The target is a TIGR02444 family protein from Aliidiomarina, and the sequence used here may be only one domain of it. The binder is a nanobody of 118 residues, numbered sequentially along the chain rather than by an antibody scheme.

Target sequence: MAGTKRDSTSAAKRGLSYQTLWQAALQIYQEPGMQARLIAAQDNAGDNVNLALLQIYLQRQGNALSEAQFSQLAASLQPFSAQHTGQLRKLRRELLASEALDEKSRQQLKEHLLAAELTLEAVEQRLLVDLYNQL

Starting binder: QVQLVESGGGLVQAGGSLRLSCVVSGSAFIHYQMGWYRQAPGKQRELVAAINAEGNTYYVDSVKGRFTISKDNAKKTVYLQMNSLKPEDTADYFCNLGYRPSSGYNVWGQGTQVTVSS

Here is the predicted structure of the unmutated complex.
């Protein structure tokens, strides 16, 4: 009876670093009209903005993700984004609108919640790099 | 409200150096992603350098090797060391707290003028 064996030497290792994705995403995101386009895609189609930024970077390098690869990365990221980053953003909106907060508390919470969102976005970029490198 | 206050601009001869400072209010400074932008007369504002919470840095090609971004968490201050200055570096320089892809949140300082004479 023959067993199935996987030839790991045929898998090409992608060499994206977190620093490379962060730098590329920062540069792309600052382009005129790009922020509005990416936010609209997030709001209308549920696209992950960091994944969209990766795809733009790869397209410019001539190495665009296939539709199947893009969908695989999106599906792999979705649990983290939906369960953590998205919930934090929702909480921030709701909490900062509350009439129960005095203005000092509102400003302090705004600072900390936005910082936490930035941290989660960095974690998402690191997860995306790892997932991309394992394709 | 987080506030950013730039200082250290001025007039300098080509080849000289300046260090810009940006003092940031707010208790969460160590987590912030910070940047320096510049705007020359008649031009759009451009990103010059950025630093994230982990200390990763970005530089636009025209300043790479000449400019250094850094931060001091204890002083809640972001620096831009500008060496080998050229007349084309003449601009208003702005400190920025930003780059939130999902939220679009940005805070800007008032700017500090750098003028490089030949």
């Amino acid at each position: 009876m023959a067993g199935t064996k996987r030839d790991s030497t045929s898998a090409a290792k992608r060499g994206l670093s977190y620093q490379t994705l962060w730098q590329a995403a920062l540069q792309i995101y600052q382009e005129p009209g790009m922020q509005a386009r990416l936010i609209a895609a997030q709001d209308n189609a549920g696209d992950n903005v960091n994944l969209a930024l990766l795809q733009i970077y790869l397209q410019r390098q001539g190495n665009a993700l296939s539709e199947a690869q893009f969908s695989q990365l999106a599906a792999s990221l979705q649990p983290f984004s939906a369960q953590h980053t998205g919930q934090l953003r929702k909480l921030r909106r709701e909490l900062l609108a509350s009439e129960a907060l005095d203005e000092k508390s509102r400003q302090q919470l705004k600072e900390h919640l936005l910082a936490a969102e930035l941290t989660l976005e960095a974690v998402e970029q690191r997860l995306l790099v790892d997932l991309y490198n394992q394709l | 409200q987080v506030q950013l206050v730039e200082s250290g601009g001025g007039l300098v001869q080509a080849g000289g150096s300046l260090r810009l400072s940006c003092v940031v209010s707010g208790s969460a400074f160590i987590h912030y992603q910070m940047g320096w932008y510049r705007q020359a007369p008649g031009k759009q504002r451009e990103l010059v350098a950025a630093i994230n919470a982990e200390g990763n840095t970005y530089y636009v090609d025209s300043v790479k090797g000449r400019f250094t971004i850094s931060k001091d968490n204890a002083k809640k201050t972001v620096y831009l060391q500008m060496n080998s200055l050229k007349p084309e570096d003449t601009a208003d320089y702005f400190c920025n707290l930003g780059y939130r892809p999902s939220s679009g949140y940005n805070v800007w300082g008032q700017g500090t003028q750098v003028t490089v004479s030949s």

The site is almost entirely helical. Its middle is greasy and aromatic, with the target's W22, A25, L26, Y29, V49, L53 and L118. Charged and polar residues surround this: the target's R89, R92, E117, E121 and R126 on some sides, K110, E111 and H112 on another. All three CDR loops of the nanobody reach the site, with some help from the framework. The structures are computed models, and every gain, loss or tie reported below is likewise a computed estimate, not a measurement.

The first mutant carries two edits to the starting design, N to I at position 56 in CDR2 and P to F at position 101 in CDR3, and shows a predicted gain in affinity. In the parent, N56 lies against the target's W22, while P101 packs against Y29, V49 and L53 and makes a backbone H-bond to Y29. I56 adds Y18 and Q19 to its W22 contact. F101 reaches W22, A25, L26, Y29, L53, E121 and Q125, and its backbone H-bonds to both Y29 and E121. The binder's Y37 loses an H-bond to the target's Q30. A likely reason for the gain is that larger nonpolar side chains suit this greasy surface, though the two edits aren't separated. This mutant becomes the parent.

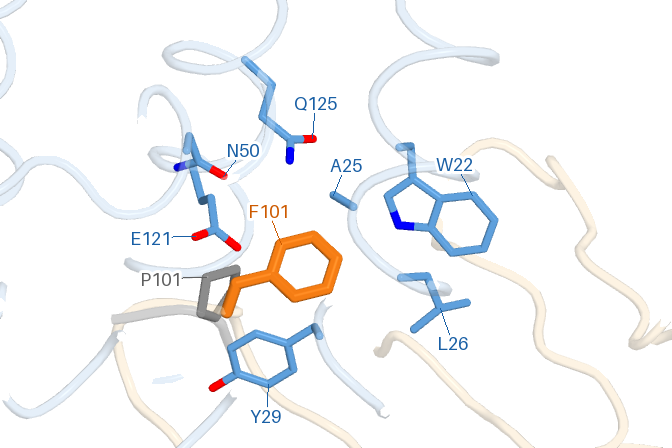
P to F at position 101, with the old side chain in gray, the new one in orange and the target's W22, A25, L26, Y29, N50, E121 and Q125 in blue. Here and below, any dashes link polar atoms that lie close in one sampled model; the text follows the consensus of the predictions, so the two can differ.

Swap in S to N at position 27 and A to Q at position 28, both in CDR1, and the binder is predicted to end up binding just like the parent. S27 H-bonds to the target's E111 through its backbone and to E111 and H112 through its side chain; N27 keeps only the backbone bond. A28 has a backbone H-bond to E111. Q28 gives that up, but its side chain packs against E111, H112 and A115 and H-bonds to H112. The tie may reflect one set of polar contacts being traded for another. The parent is unchanged.

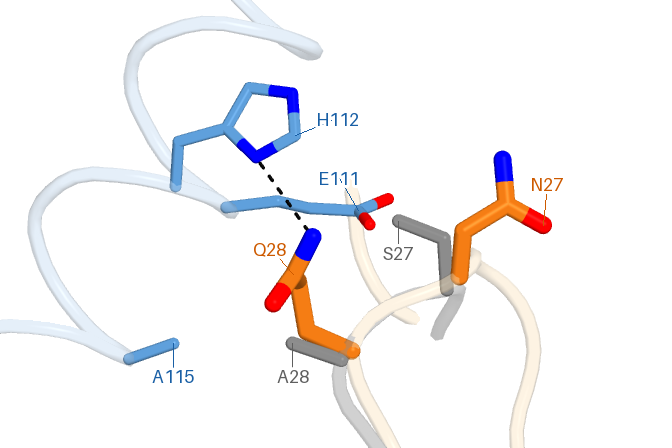
S to N at position 27 and A to Q at position 28, shown with the target's E111, H112 and A115.

G to M at position 98, at the start of CDR3, likely makes the binder tighter than the parent. G98 has no steady contact with the target, whereas M98 lays a long, nonpolar side chain against the target's L26. Nearby, R100 now packs against T85 but sits close to the like-charged R92, and G104 gains a backbone H-bond to Y29. Q33 loses its packing on W22, and Y105 its packing on K110. The new nonpolar contact with L26 is the plausible source of the gain. M98 is carried forward.

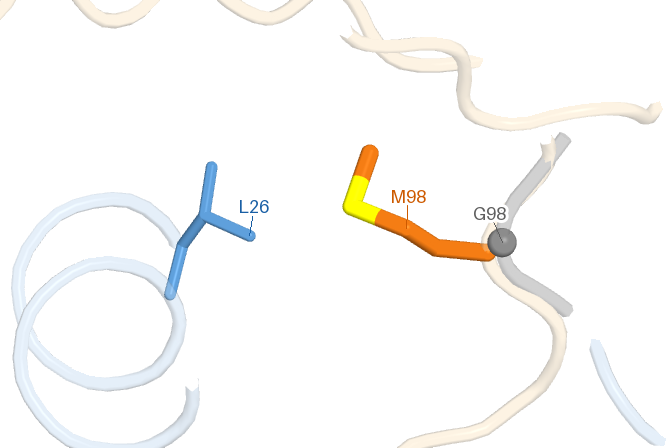
G to M at position 98, shown with the target's L26.

For Q to N at position 33 in CDR1, the predicted affinity is at parity with the parent. Q33 H-bonds to the target's W22 and packs against L118; N33, one carbon shorter, keeps L118 but loses the H-bond. Elsewhere Y105 picks up an H-bond and packing with K110, while S27 drops its side-chain H-bond to E111 and Y58 its packing on W22. These gains and losses may roughly cancel. Q33 stays.

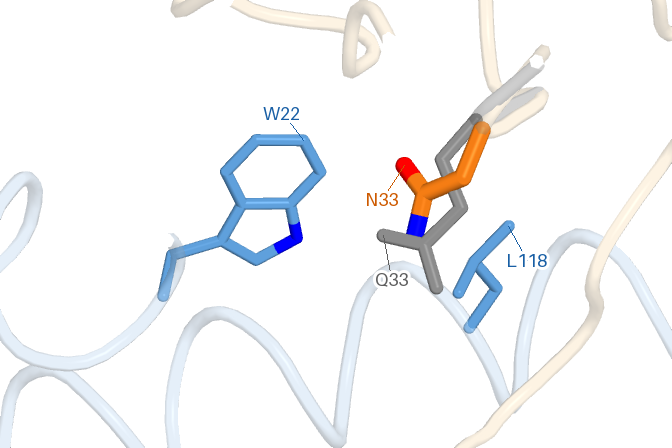
Q to N at position 33, shown with the target's W22 and L118.

Swap in A to T at position 28, again in CDR1, and the binder is predicted to end up level with the parent. A28 sits at the edge of the target's E111, H112 and A115 with little real contact. T28 packs against H112 and A115, and the framework residue Q44 comes to rest on P32. The added contact seems to be worth little, perhaps because it is small and peripheral. A28 stays in the parent.

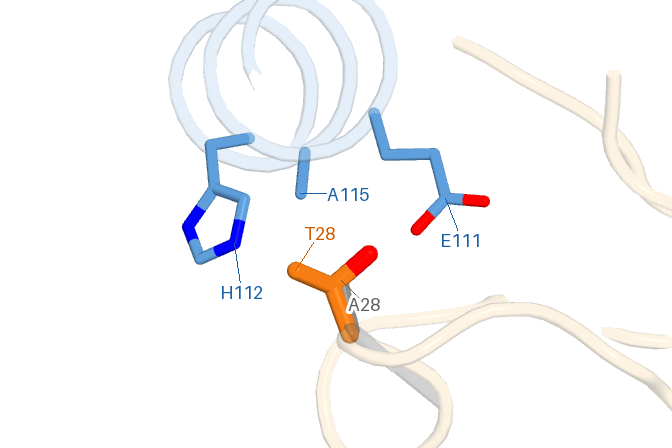
A to T at position 28, shown with the target's E111, H112 and A115.

G to Y at position 26 in CDR1, together with G to I at position 104 in CDR3, likely makes the binder much looser than the parent. G26 hardly meets the target; Y26 packs against E111, and its side chain H-bonds to the backbone of E111 and H112. G104 makes backbone H-bonds to Y29 and Q35, and I104 replaces them with packing against Q35 and I39. The lost backbone bonds at 104 may contribute, but the pair leaves the blame unassigned. Neither edit is kept.

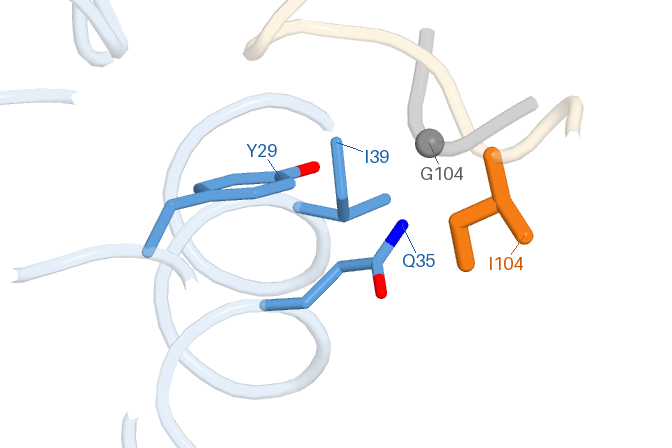
G to I at position 104, shown with the target's Y29, Q35 and I39.

The mutant with S to N at position 27 and Y to T at position 58 in CDR2 shows a predicted gain in affinity over the parent. N27 again keeps its backbone H-bond to the target's E111 and gives up the side-chain bonds to E111 and H112. Y58 packs against W22, Q23, L26 and Q27; the smaller T58 still packs against the first three and H-bonds to Q27. A28 now packs against E111, A50 against L26 and Q44 against P32. A compact side chain with a hydroxyl may suit position 58, but the gain belongs to the pair. Both edits join the parent.

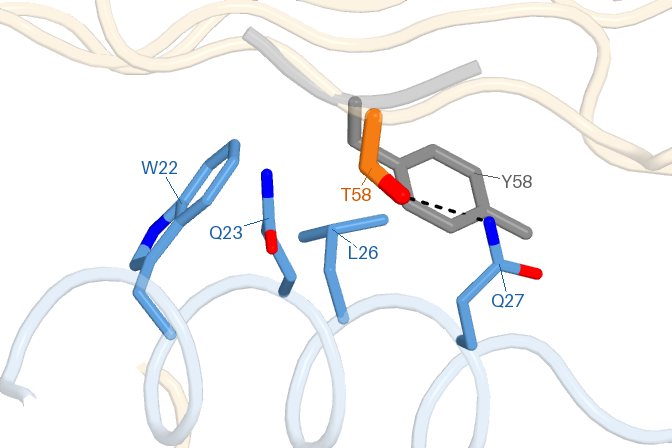
Y to T at position 58, shown with the target's W22, Q23, L26 and Q27.

Swap in T to S at position 57 and Y to N at position 59, neighbors in CDR2, and the binder is predicted to end up weaker than the parent. S57 keeps the backbone H-bond to the target's Q23 that T57 makes. Y59 has a backbone H-bond to Q27, while N59 has no steady contact at all. I56 also loses its packing on Q23. The missing bond at 59 is a reasonable suspect, though not an isolated one. The parent stands.

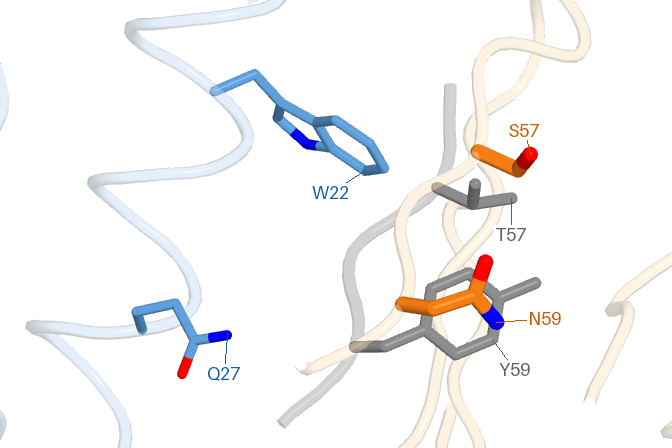
T to S at position 57 and Y to N at position 59, shown with the target's W22 and Q27.

I to P at position 56 in CDR2 likely makes the binder far looser than the parent. I56 packs against the target's Y18, Q19, W22 and Q23; P56 only grazes W22. E54, T58 and Y59 gain H-bonds to T119 and Q23, but the backbone H-bonds from Q1 to Q107 and from N27 to E111 disappear. Since this edit stands alone, the drop is its own, and the lost nonpolar packing is the likely reason. I56 is retained.

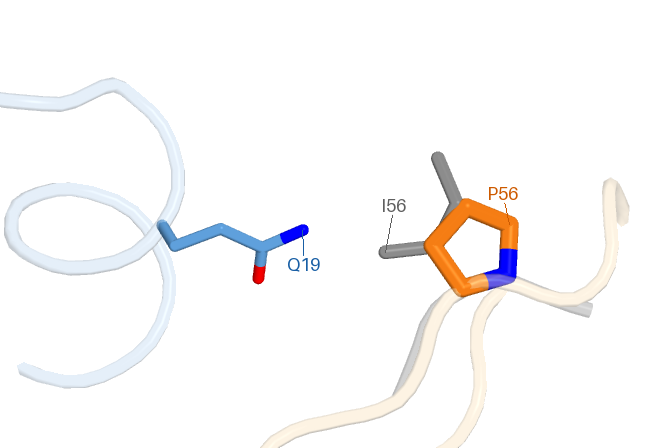
I to P at position 56, with the old binder laid onto the new pose and the target's Q19 drawn.

The mutant with E to L at position 54 in CDR2 and F to L at position 101 in CDR3 shows a large predicted loss of affinity. E54 forms a salt bridge with the target's R126, which an uncharged leucine cannot replace. F101 spans W22, A25, L26, Y29, L53, E121 and Q125 and has backbone H-bonds to Y29 and E121; L101 is left with packing on E121 alone. Losing the charge pair and the aromatic contacts could both hurt, in unknown proportion. The parent keeps E54 and F101.

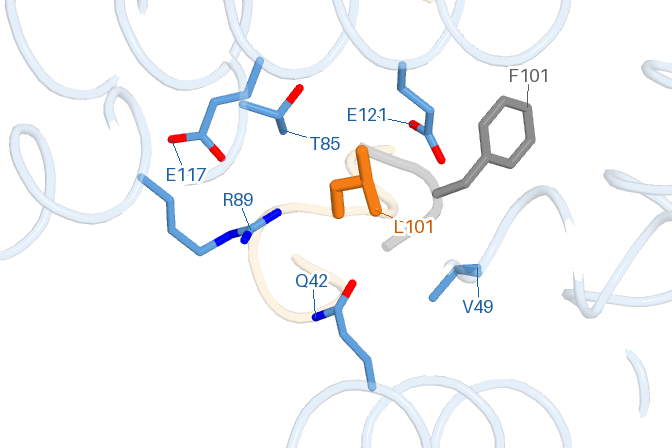
F to L at position 101, with the old binder laid onto the new pose and the target's Q42, V49, T85, R89, E117 and E121 drawn.

Swap in R to K at position 100 and S to V at position 102, both in CDR3, and the binder is predicted to end up much weaker than the parent. R100 forms a salt bridge with the target's E117 and packs against T85, E117, L118 and E121, despite the like charges of R89 and R92 nearby. K100 keeps the positive charge but rests on Y29 instead. V102 retains a backbone H-bond to E121 but loses the one to Q42 and, having no hydroxyl, the side-chain H-bond to E121. The lost polar pairings may explain the drop, without saying which edit costs more. Both are dropped.

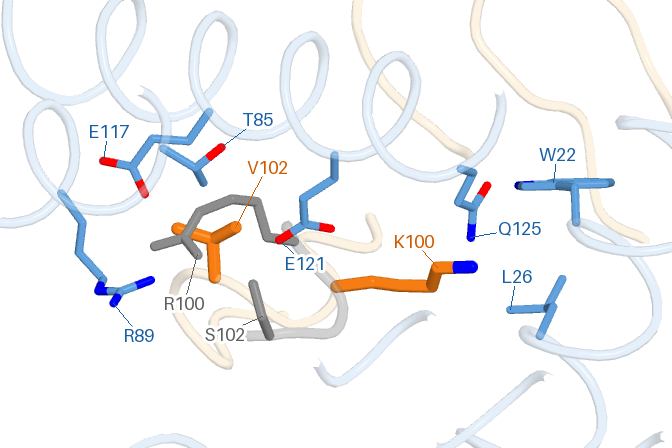
R to K at position 100 and S to V at position 102, shown with the target's W22, L26, T85, R89, E117, E121 and Q125.

N to R at position 52 in CDR2, with R to Q at position 100, likely makes the binder looser than the parent. N52 packs against the target's W22; R52 adds packing and an H-bond to Y18 but comes close to the like-charged R126. Q100 still packs against E117, L118 and E121 and H-bonds to E117, yet has no charge to form the salt bridge. That missing charge pair may matter, as may the new repulsion at 52. The parent is unchanged.

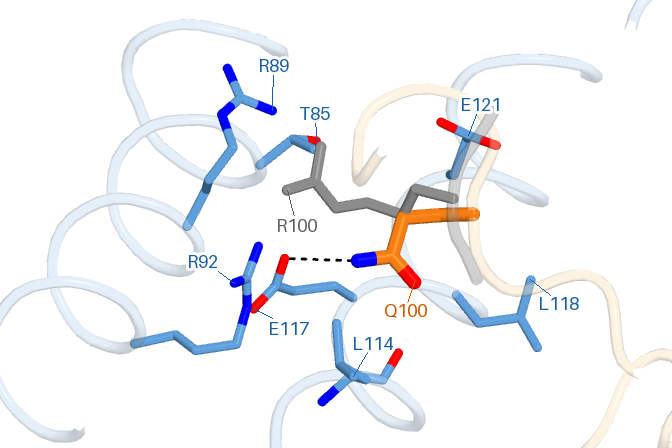
R to Q at position 100, shown with the target's T85, R89, R92, L114, E117, L118 and E121.

The mutant with A to S at position 50 in CDR2 and S to G at position 103 in CDR3 shows a large predicted loss of affinity. A50 packs against the target's L26, and S50 against W22 instead. Position 103 only skirts I39 with either residue. I56 also loses its packing on W22. A polar hydroxyl may fit poorly at 50, but the contacts don't account for so large a drop. A50 and S103 remain.

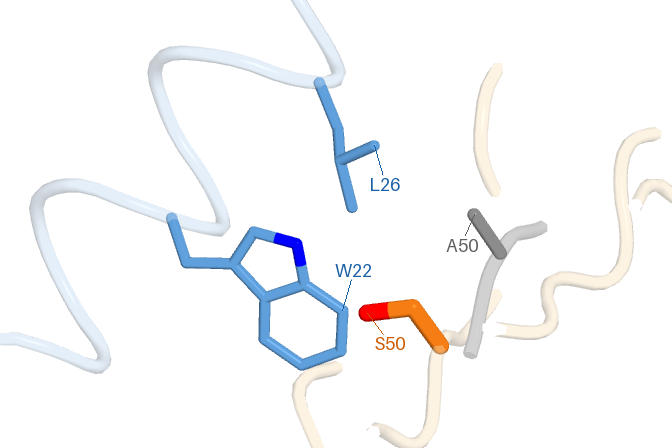
A to S at position 50, shown with the target's W22 and L26.

Swap in I to N at position 51 and I to S at position 56, both in CDR2, and the binder is predicted to end up far weaker than the parent. Residue 51 has only marginal contact with the target's W22 before and after. I56 loses its packing on Y18, Q19, W22 and Q23, and S56 merely brushes W22 and R126. The backbone H-bonds of Q1 and N27 vanish too. A small polar residue at 56 probably can't replace the nonpolar packing, though N51 may add to the damage. Neither edit is adopted.

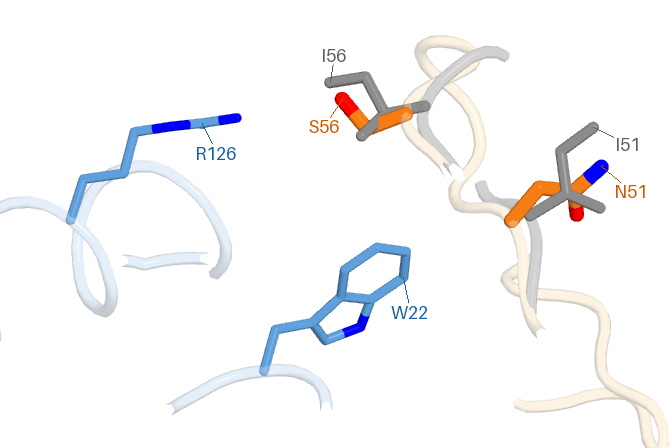
I to N at position 51 and I to S at position 56, with the old binder laid onto the new pose and the target's W22 and R126 drawn.

A to V at position 28 and R to G at position 100 together likely make the binder looser than the parent. V28 keeps A28's packing on the target's E111 and adds H112. G100, with no side chain, gives up the salt bridge with E117 and the packing around it. S102 gains an H-bond to R89, and N27 a side-chain H-bond to E111, but neither makes up the difference. The missing arginine is the likelier cause, though not a proven one. The parent holds.

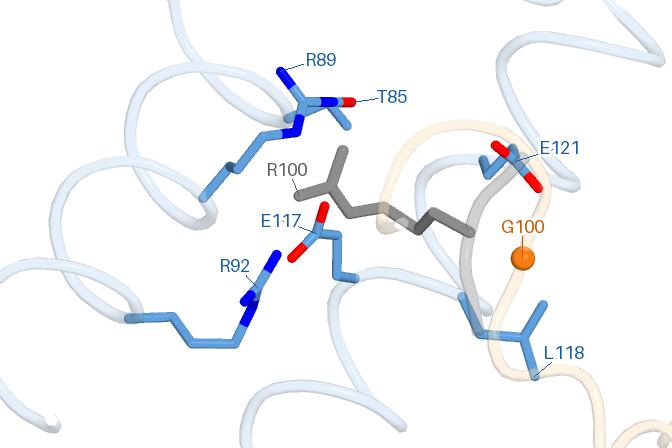
R to G at position 100, shown with the target's T85, R89, R92, E117, L118 and E121.

The mutant with I to L at position 51 in CDR2 and S to I at position 102 in CDR3 shows a large predicted loss of affinity. L51, like I51, has little to do with the target. S102 H-bonds to E121 through both backbone and side chain, has a backbone H-bond to Q42 and packs against V49. I102 keeps the V49 packing and the backbone bond to E121 and gains one to Y29, but loses the rest. Replacing a small polar residue with a bulky nonpolar one may be the problem, with L51 a possible accomplice. S102 and I51 stay.

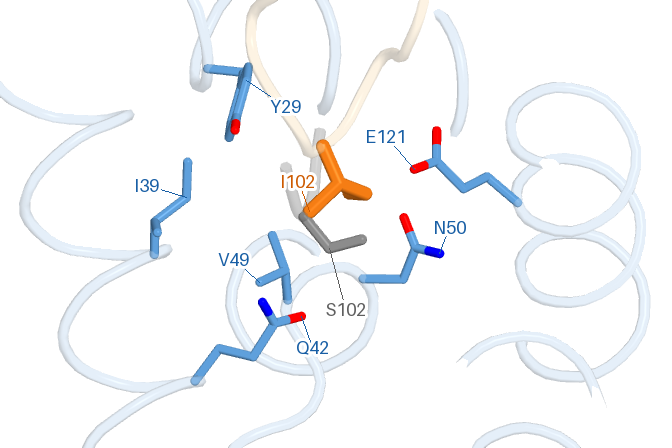
S to I at position 102, shown with the target's Y29, I39, Q42, V49, N50 and E121.

Swap in I to V at position 51 and R to Y at position 100, and the binder is predicted to end up much weaker than the parent. V51 again only skims the target's W22. Y100 H-bonds to R92 and E117 and packs against E117, L118 and E121, but it has no positive charge for the salt bridge with E117. That loss may contribute, yet the contacts that remain look respectable and don't explain the size of the drop. The parent is kept.

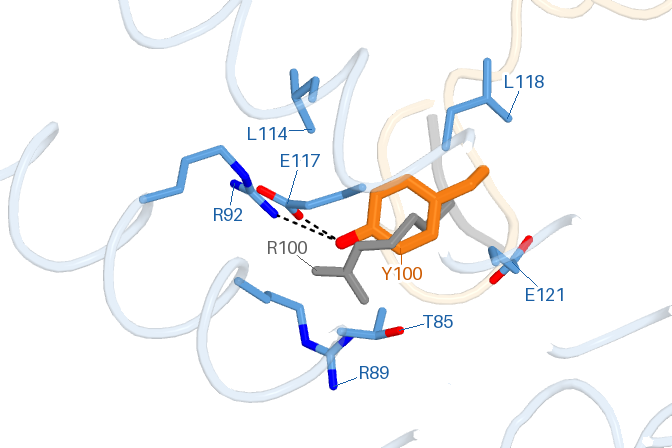
R to Y at position 100, shown with the target's T85, R89, R92, L114, E117, L118 and E121.

The best design overall is therefore the one carrying N27, I56, T58, M98 and F101, predicted to bind far better than the starting nanobody.

Best binder: QVQLVESGGGLVQAGGSLRLSCVVSGNAFIHYQMGWYRQAPGKQRELVAAINAEGITTYVDSVKGRFTISKDNAKKTVYLQMNSLKPEDTADYFCNLMYRFSSGYNVWGQGTQVTVSS

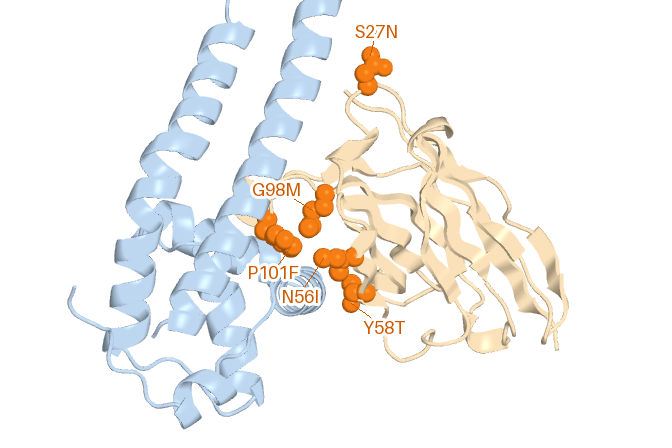
The whole final complex, with the target in pale blue, the binder in pale orange and the side chains that differ from the start as orange spheres.

For the next round, the predictions favor filling the target's greasy center from CDR3 and CDR2. Position 101 wants a large aromatic: F101 covers W22, A25, L26, Y29 and L53, and leucine fares badly there, albeit alongside the loss of E54. Position 98 favors methionine over glycine, against L26. Position 56 wants a nonpolar side chain such as isoleucine; proline alone is costly, and serine does no better in its pair.

Around that center, charge and polarity need to match. Arginine at 100 pairs with E117, and lysine, glutamine, glycine and tyrosine all lose that salt bridge and all score worse, though always with a second edit present. E54 is best kept opposite R126. Serine at 102 looks preferable to valine or isoleucine, and threonine at 58 looks useful beside Q27, again with the doubt that paired edits leave.

Avoid bulk at G104 and be wary of changing A50, Y59 or I51, where every mutant tried loses predicted affinity, but none isolates the position. I51 hardly meets the target, so its contacts offer no explanation. The CDR1 edge near E111 and H112 is more forgiving: threonine at 28 and asparagine at 33 each leave predicted binding about level, so larger gains seem likelier elsewhere.